Interviewer: The target is a CRISPR-associated protein from Bacillota.

Target sequence: MSENIFINFSNHPSNRWSNEQKKAALNYGEIIDIPFPSVDSNGDESYIKETGNKMIERIMSYHPKAVLCQGEFTLAYYIISALMRNEIIVLAACSNRNVKEDGNKKIVEFNFVRFRSYIA

Starting binder: GQMQLILAYPPGQEDERIVEAEMEEAAREYRAKILAADPGSDPVVFVTGVEVEDTGKHIIVYVDYDYIDLNQ

Co-folded model of the target and the binder:
């Protein structure tokens, strides 16, 4: 049995994703949602390391094929870096920005395009 | 107001910084349109309302604008 796991490490539950985004994630494996934690604005670098290490351990316990990581920049960067050092595919969601003008209205719609891997 | 910006995001993809950037760009564009129609004007564009709607499929942010002409 060779089922792979896609971890959604964000605050955007996968059950609300477009069909396109769900399908893209399912190409990597079964989707497991792990909410990205709230980051205390008063926390220092030690707080980021401690929080990050806990989340890395939890993510790694699933042995995931890929991880979508979206959240507060400093914690996300710490976690992305560690996961990549462990040869895990780490992704971000790419969306296009579609603009339509209709009289006195400007309509801007964001729609999922693809996942893109972080690279080093 | 006289101009409206409508932002549609998949749930959870709206970011305050991105929303603010879109609001600022729309305000700048609205000011430019006013100037193009009346080059002697000195328009100041401002937000008159912000509403948020959750349709299930999208989070929609509605931003209403108006302006005053400092040369009036």
């Amino acid at each position: 049995m060779s089922e792979n796991i896609f971890i959604n490490f964000s605050n955007h539950p996968s059950n609300r994703w477009s069909n396109e985004q769900k399908k893209a994630a399912l190409n990597y494996g079964e989707i497991i949602d792990i909410p990205f934690p709230s980051v205390d604005s008063n926390g220092d670098e030690s707080y980021i390391k401690e929080t990050g290490n806990k989340m890395i351990e939890r993510i790694m316990s699933y042995h995931p094929k890929a991880v979508l990581c979206q959240g507060e920049f400093t914690l996300a960067y710490y976690i992305i870096s560690a996961l990549m050092r462990n040869e895990i595919i780490v992704l971000a969601a790419c969306s296009n920005r579609n603009v339509k003008e209709d009289g006195n209205k400007k309509i801007v719609e964001f729609n999922f395009v693809r996942f893109r891997s972080y690279i080093a | 107001g006289q101009m409206q910006l409508i932002l549609a995001y998949p749930p959870g993809q709206e970011d305050e910084r991105i929303v603010e950037a879109e609001m600022e760009e729309a305000a700048r564009e609205y000011r430019a349109k006013i100037l193009a129609a009346d080059p002697g004007s000195d328009p100041v564009v401002f937000v008159t309302g912000v509403e948020v709607e959750d349709t299930g499929k999208h989070i929609i942010v509605y931003v209403d604008y108006d302006y005053i002409d400092l040369n009036q």

Designer: Every structure here is modeled, and every statement about binding is a prediction drawn from those models rather than a measurement.

Interviewer: The first design changes the binder's L to R at position 5 and E to A at position 25. What happens?

Designer: Strand residue L5 rests against target K106, while helix residue E25 forms salt bridges with target R97 and K106. The pair is predicted to diminish binding sharply. No reliable pose emerges, but adding positive charge and removing negative charge probably suits this basic patch poorly. The start remains the parent sequence.

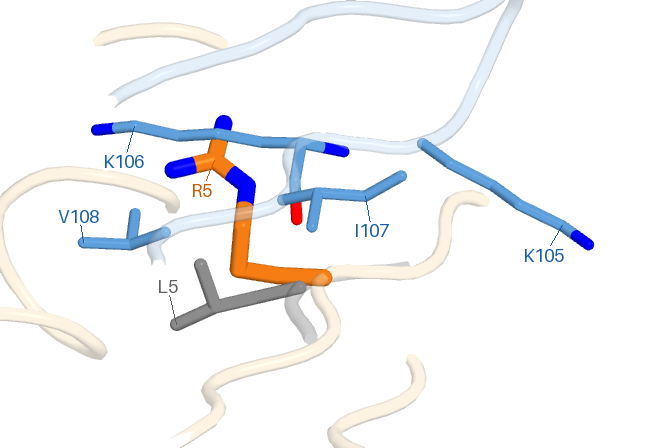
L to R at position 5, overlaid on the parent's pose, with the old side chain gray, the new one orange and target K105, K106, I107 and V108 blue. These views use one predicted model apiece and draw its polar contacts as dashes; the text goes by what most predictions agree on, which may be fewer bonds.

Interviewer: What about Q to M at position 4 with R to E at position 17?

Designer: Q4 pairs its strand backbone with target N104 and K106; helix residue R17 grazes target F73. The mutations are predicted to be neutral and are dropped. M4 keeps the pairing, which needs no particular side chain, and E17 finds no lasting partner.

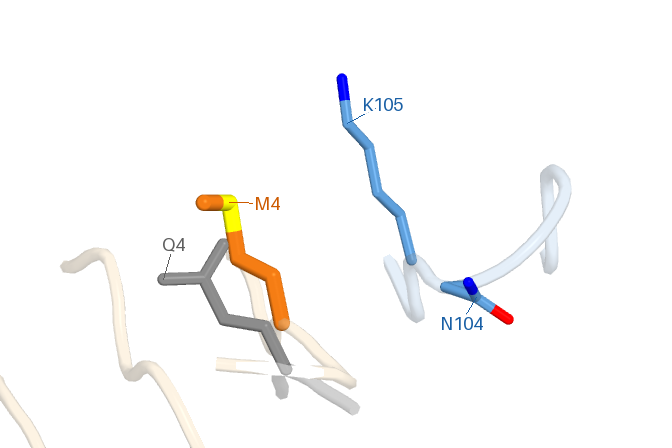
Q to M at position 4, beside target N104 and K105.

Interviewer: And G to Y at position 12 with E to Y at position 29?

Designer: Loop residue G12 hydrogen-bonds through its backbone to target H12. Helix residue E29 bridges to target K106 but sits near the target's like-charged E101. Predicted binding is unchanged, so the parent sequence stays. The tyrosines lie against H12 and E101, respectively, and binder K33 loses its bridge to E101. New packing and reduced repulsion may offset the lost bridges.

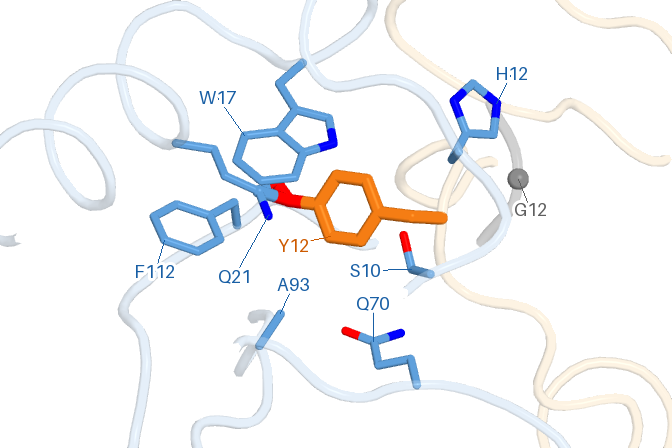
G to Y at position 12, among target H12, W17, Q21 and F112.

Interviewer: How do L to W at position 5 and P to K at position 11 fare?

Designer: L5 contacts target K106, and loop residue P11 contacts target R16. This design is expected to be a weaker binder and is set aside. Its placement is uncertain; tryptophan may crowd the strand, or lysine may repel R16.

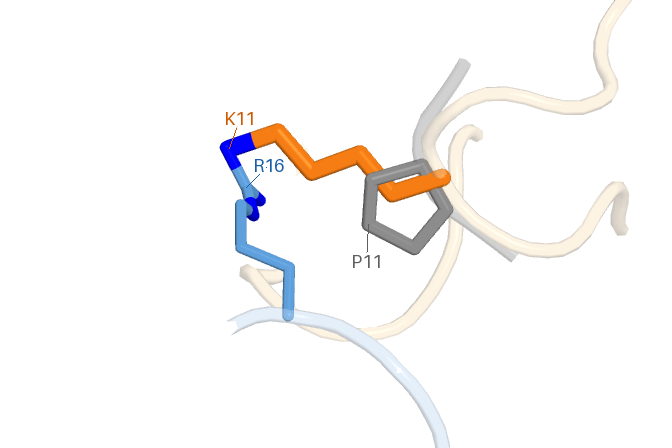
P to K at position 11, overlaid on the parent's pose near target R16.

Interviewer: What follows from A to Q at position 8 and H to Y at position 58?

Designer: A8 pairs with the backbone of target V108 and F110 and touches E109. Loop residue H58 brushes target E109 and N111. The predicted effect is neutral, and neither is kept. Q8 preserves alanine's contacts and Y58 only skims N111, so the interface changes little.

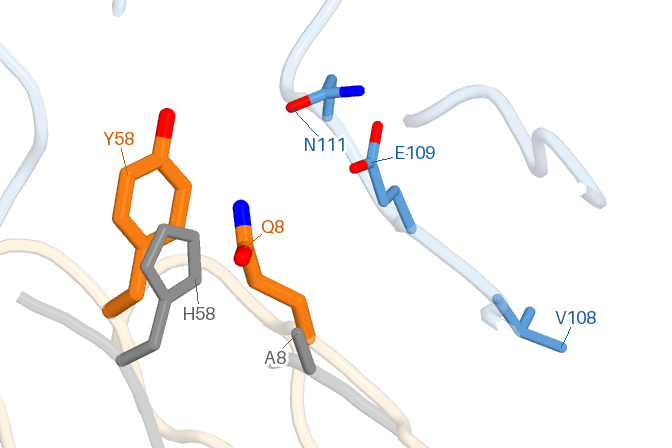
A to Q at position 8 and H to Y at position 58, with target V108, E109 and N111.

Interviewer: Consider E to P at position 22 and E to D at position 29.

Designer: These helix glutamates bridge to target R97 and K106, respectively. The combination is predicted to be strongly deleterious and is discarded. There is no dependable pose, but proline removes a charge and probably disrupts the helix, while aspartate has a shorter reach.

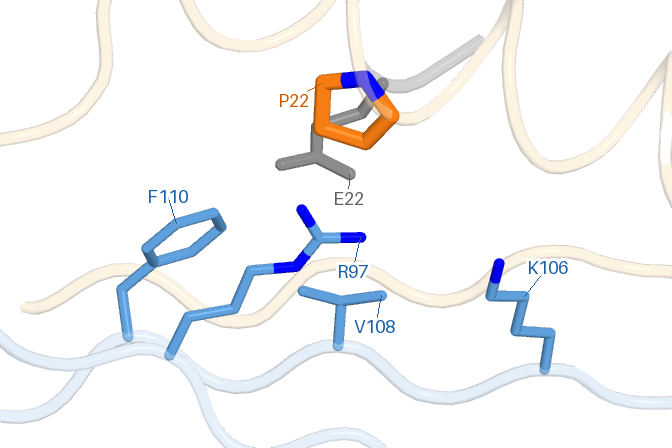
E to P at position 22, near target R97, K106, V108 and F110.

Interviewer: What of M to P at position 3 and Q to D at position 4?

Designer: M3 lightly touches target N104, beside Q4's backbone bonds to target N104 and K106. Binding is predicted to diminish, so the parent sequence stands. The model settles on no trustworthy arrangement. Both replacements are poor strand formers and may fray the pairing.

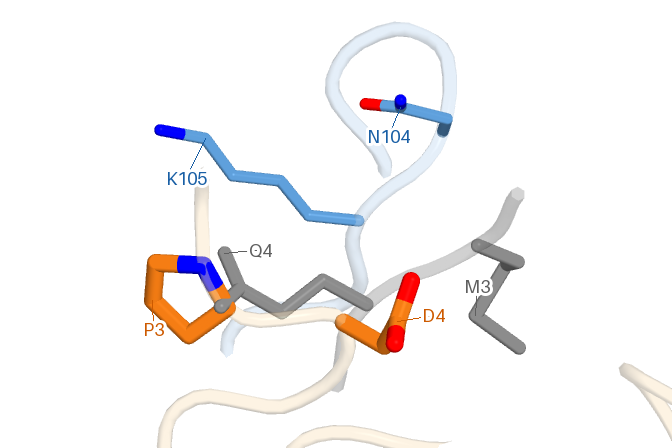
M to P at position 3 and Q to D at position 4, beside target N104 and K105.

Interviewer: And L to I at position 7 with A to I at position 8?

Designer: L7 leans on target V108, while A8 pairs with V108 and F110 and touches E109. This design is predicted to boost binding and becomes the parent sequence. I7 now meets target F110, and I8 retains alanine's contacts. Beta-branched side chains favor strands and may steady this one, though neither mutation can be credited alone.

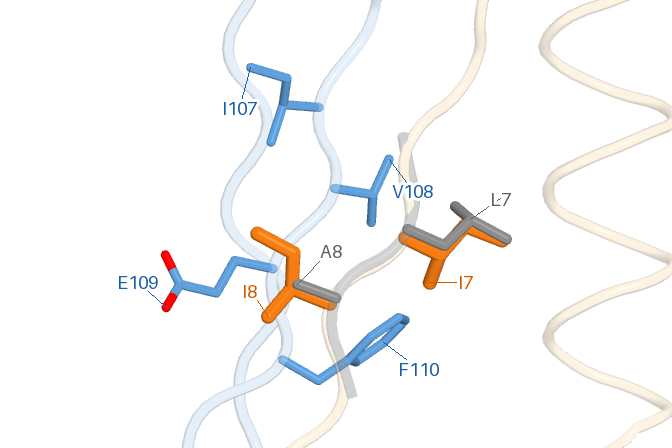
L to I at position 7 and A to I at position 8, along target I107, V108, E109 and F110.

Interviewer: What does P to E at position 11 do?

Designer: P11 sits against target R16. The mutation is predicted to be neutral, so proline stays. E11 keeps that contact and adds a salt bridge, whose value may be canceled by desolvation or a looser loop.

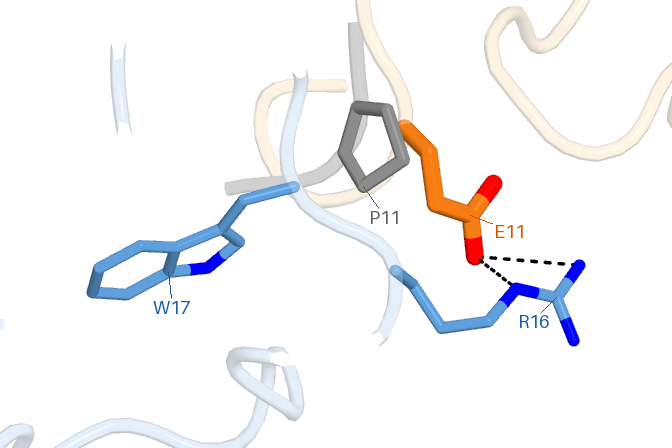
P to E at position 11, with target R16 and W17.

Interviewer: How about E to M at position 22 and K to R at position 33?

Designer: On the helix, E22 bridges to target R97 and touches V108; K33 bridges to target E101. A weaker binder is expected, and both mutations are dropped. M22 contacts target V108 and F110, while R33 keeps the bridge and bonds to the backbone of target G103. Losing the R97 bridge plausibly outweighs these gains.

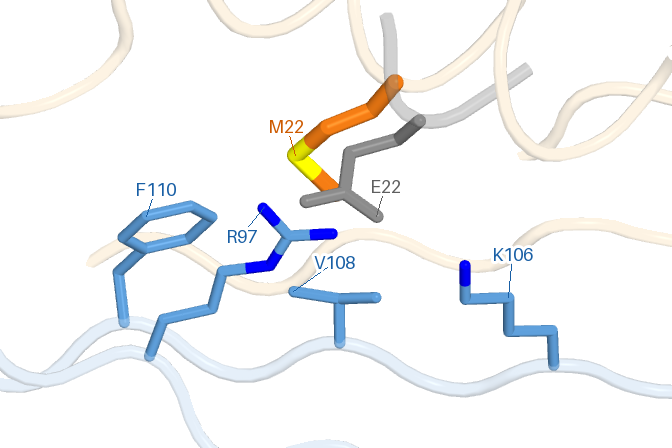
E to M at position 22, near target R97, K106, V108 and F110.

Interviewer: What if G to Y at position 12 comes alone?

Designer: G12's backbone now bonds to target H12 and Q70. No change in binding is predicted, and glycine remains. Y12 keeps those bonds, nestles among target H12, Q21, A93 and F112, and hydrogen-bonds to S95. The contacts don't explain the lack of gain.

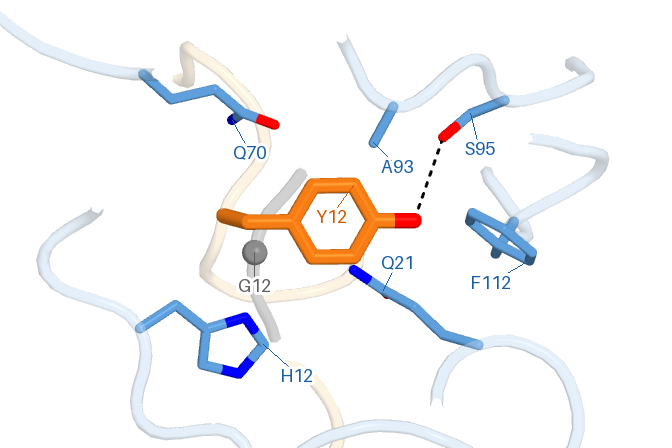
G to Y at position 12, among target H12, Q21, Q70, A93, S95 and F112.

Interviewer: And Q to M at position 4 by itself?

Designer: Q4 still pairs with target N104 and K106. The swap is predicted to be neutral and is not retained. M4 makes the same bonds, suggesting that the backbone does the work here.

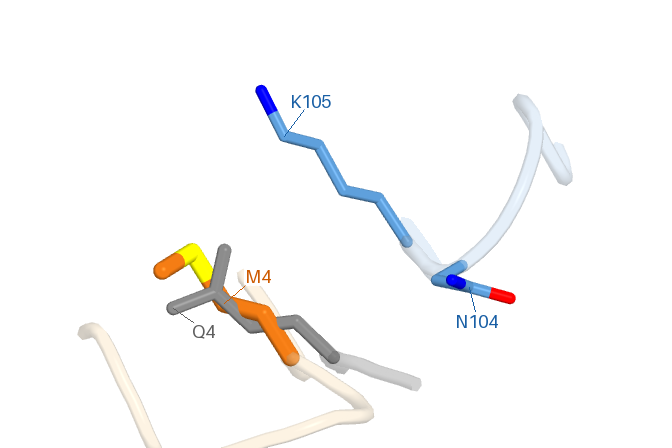
Q to M at position 4, next to target N104 and K105.

Interviewer: What comes of I to L at position 7 and E to F at position 14?

Designer: I7 contacts target F110; loop residue E14 touches and hydrogen-bonds to target H12. Together the mutations are predicted to be beneficial, giving a new parent sequence. The restored L7 returns to target V108, and F14 lies against H12, bonding to it through the backbone. An aromatic ring may suit the histidine, but its effect isn't isolated.

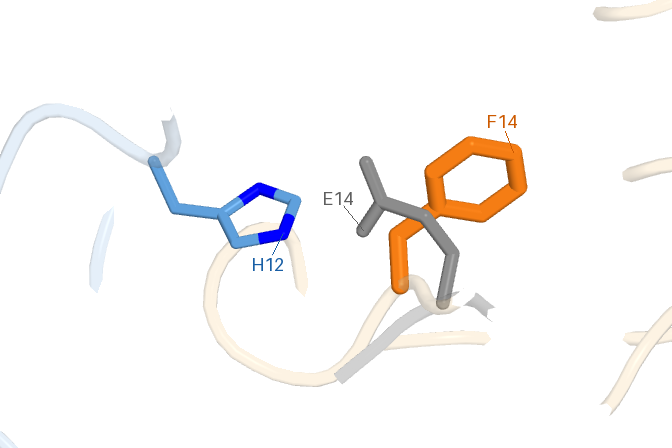
E to F at position 14, beside target H12.

Interviewer: How does Y to S at position 9 fare?

Designer: Strand residue Y9 rests on target F110. Serine is predicted to be deleterious and is not adopted. It still touches F110, but binder P10 loses that contact, and binder F14 shifts its packing from target H12 to F110. A large ring at position 9 may organize the neighboring loop.

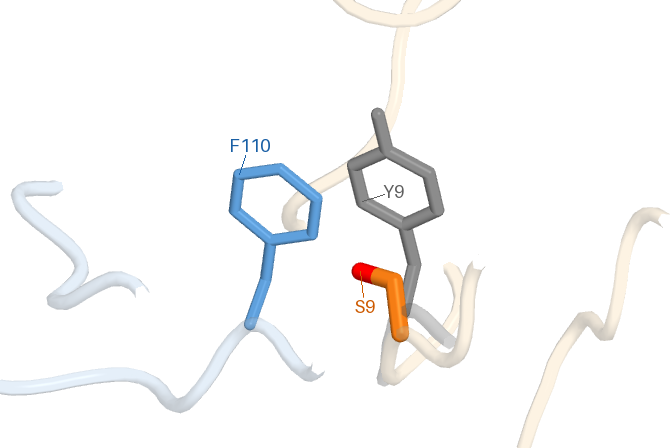
Y to S at position 9, beside target F110.

Interviewer: What about Q to G at position 2 and K to D at position 57?

Designer: Both lie in loops: Q2's backbone bonds to target N104, and K57 has no persistent target contact. This design is expected to be a weaker binder, so the parent sequence holds. G2 keeps the bond, while binder F14 loses its packing against target H12. Flexibility or altered charge might matter, but the local contacts offer no clear cause.

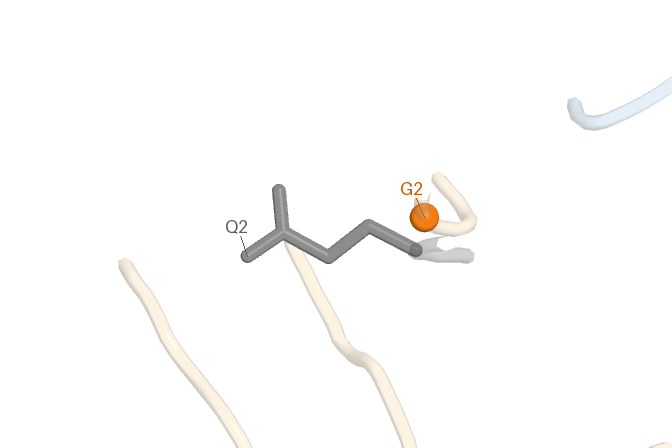
Q to G at position 2, with no target residue close enough to draw.

Interviewer: And Y to F at position 9?

Designer: Y9 lies against target F110. Removing its hydroxyl is predicted to boost binding, and the mutation is kept. F9 maintains the contact, and binder R17 gains a hydrogen bond to the backbone of target G71. Taken with serine's result, this suggests that the site prefers a large, nonpolar ring.

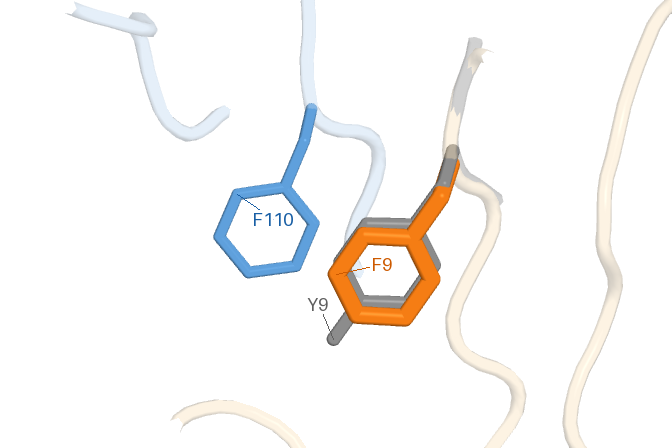
Y to F at position 9, beside target F110.

Interviewer: Which design ranks highest overall?

Designer: That one, which is expected to be a far stronger binder than the start. It carries A to I at position 8, Y to F at position 9 and E to F at position 14.

Final sequence: GQMQLILIFPPGQFDERIVEAEMEEAAREYRAKILAADPGSDPVVFVTGVEVEDTGKHIIVYVDYDYIDLNQ

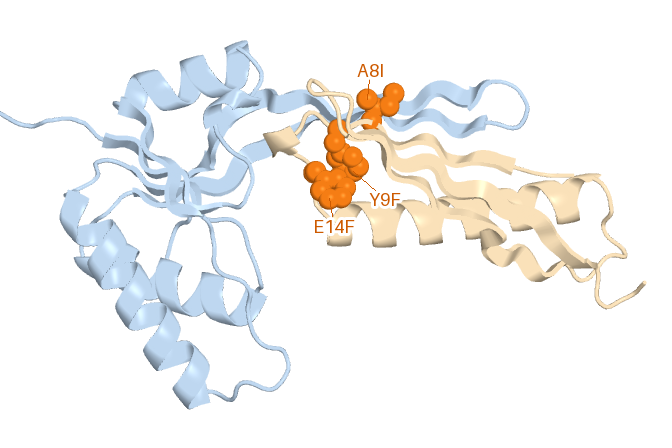
The whole final complex, with the target pale blue, the binder pale orange and side chains that differ from the start as orange spheres.

Interviewer: What does this target want from a binder?

Designer: The predictions favor a strand whose positions 4, 6 and 8 pair with the target backbone from N104 to F110. Position 4 accepts glutamine or methionine, and the best design has leucine at 5 and 7 and isoleucine at 8. Phenylalanine is favored at 9 against target F110, and possibly at 14 against target H12. Along the helix, the models favor keeping glutamates at 22 and 25 for target R97 and K106.

They argue against serine at 9 and, judging only from paired mutations, against proline in the strand or helix, arginine or tryptophan at 5, and lysine facing target R16. Extra contacts from glutamate at 11 or tyrosine at 12 bring no predicted gain.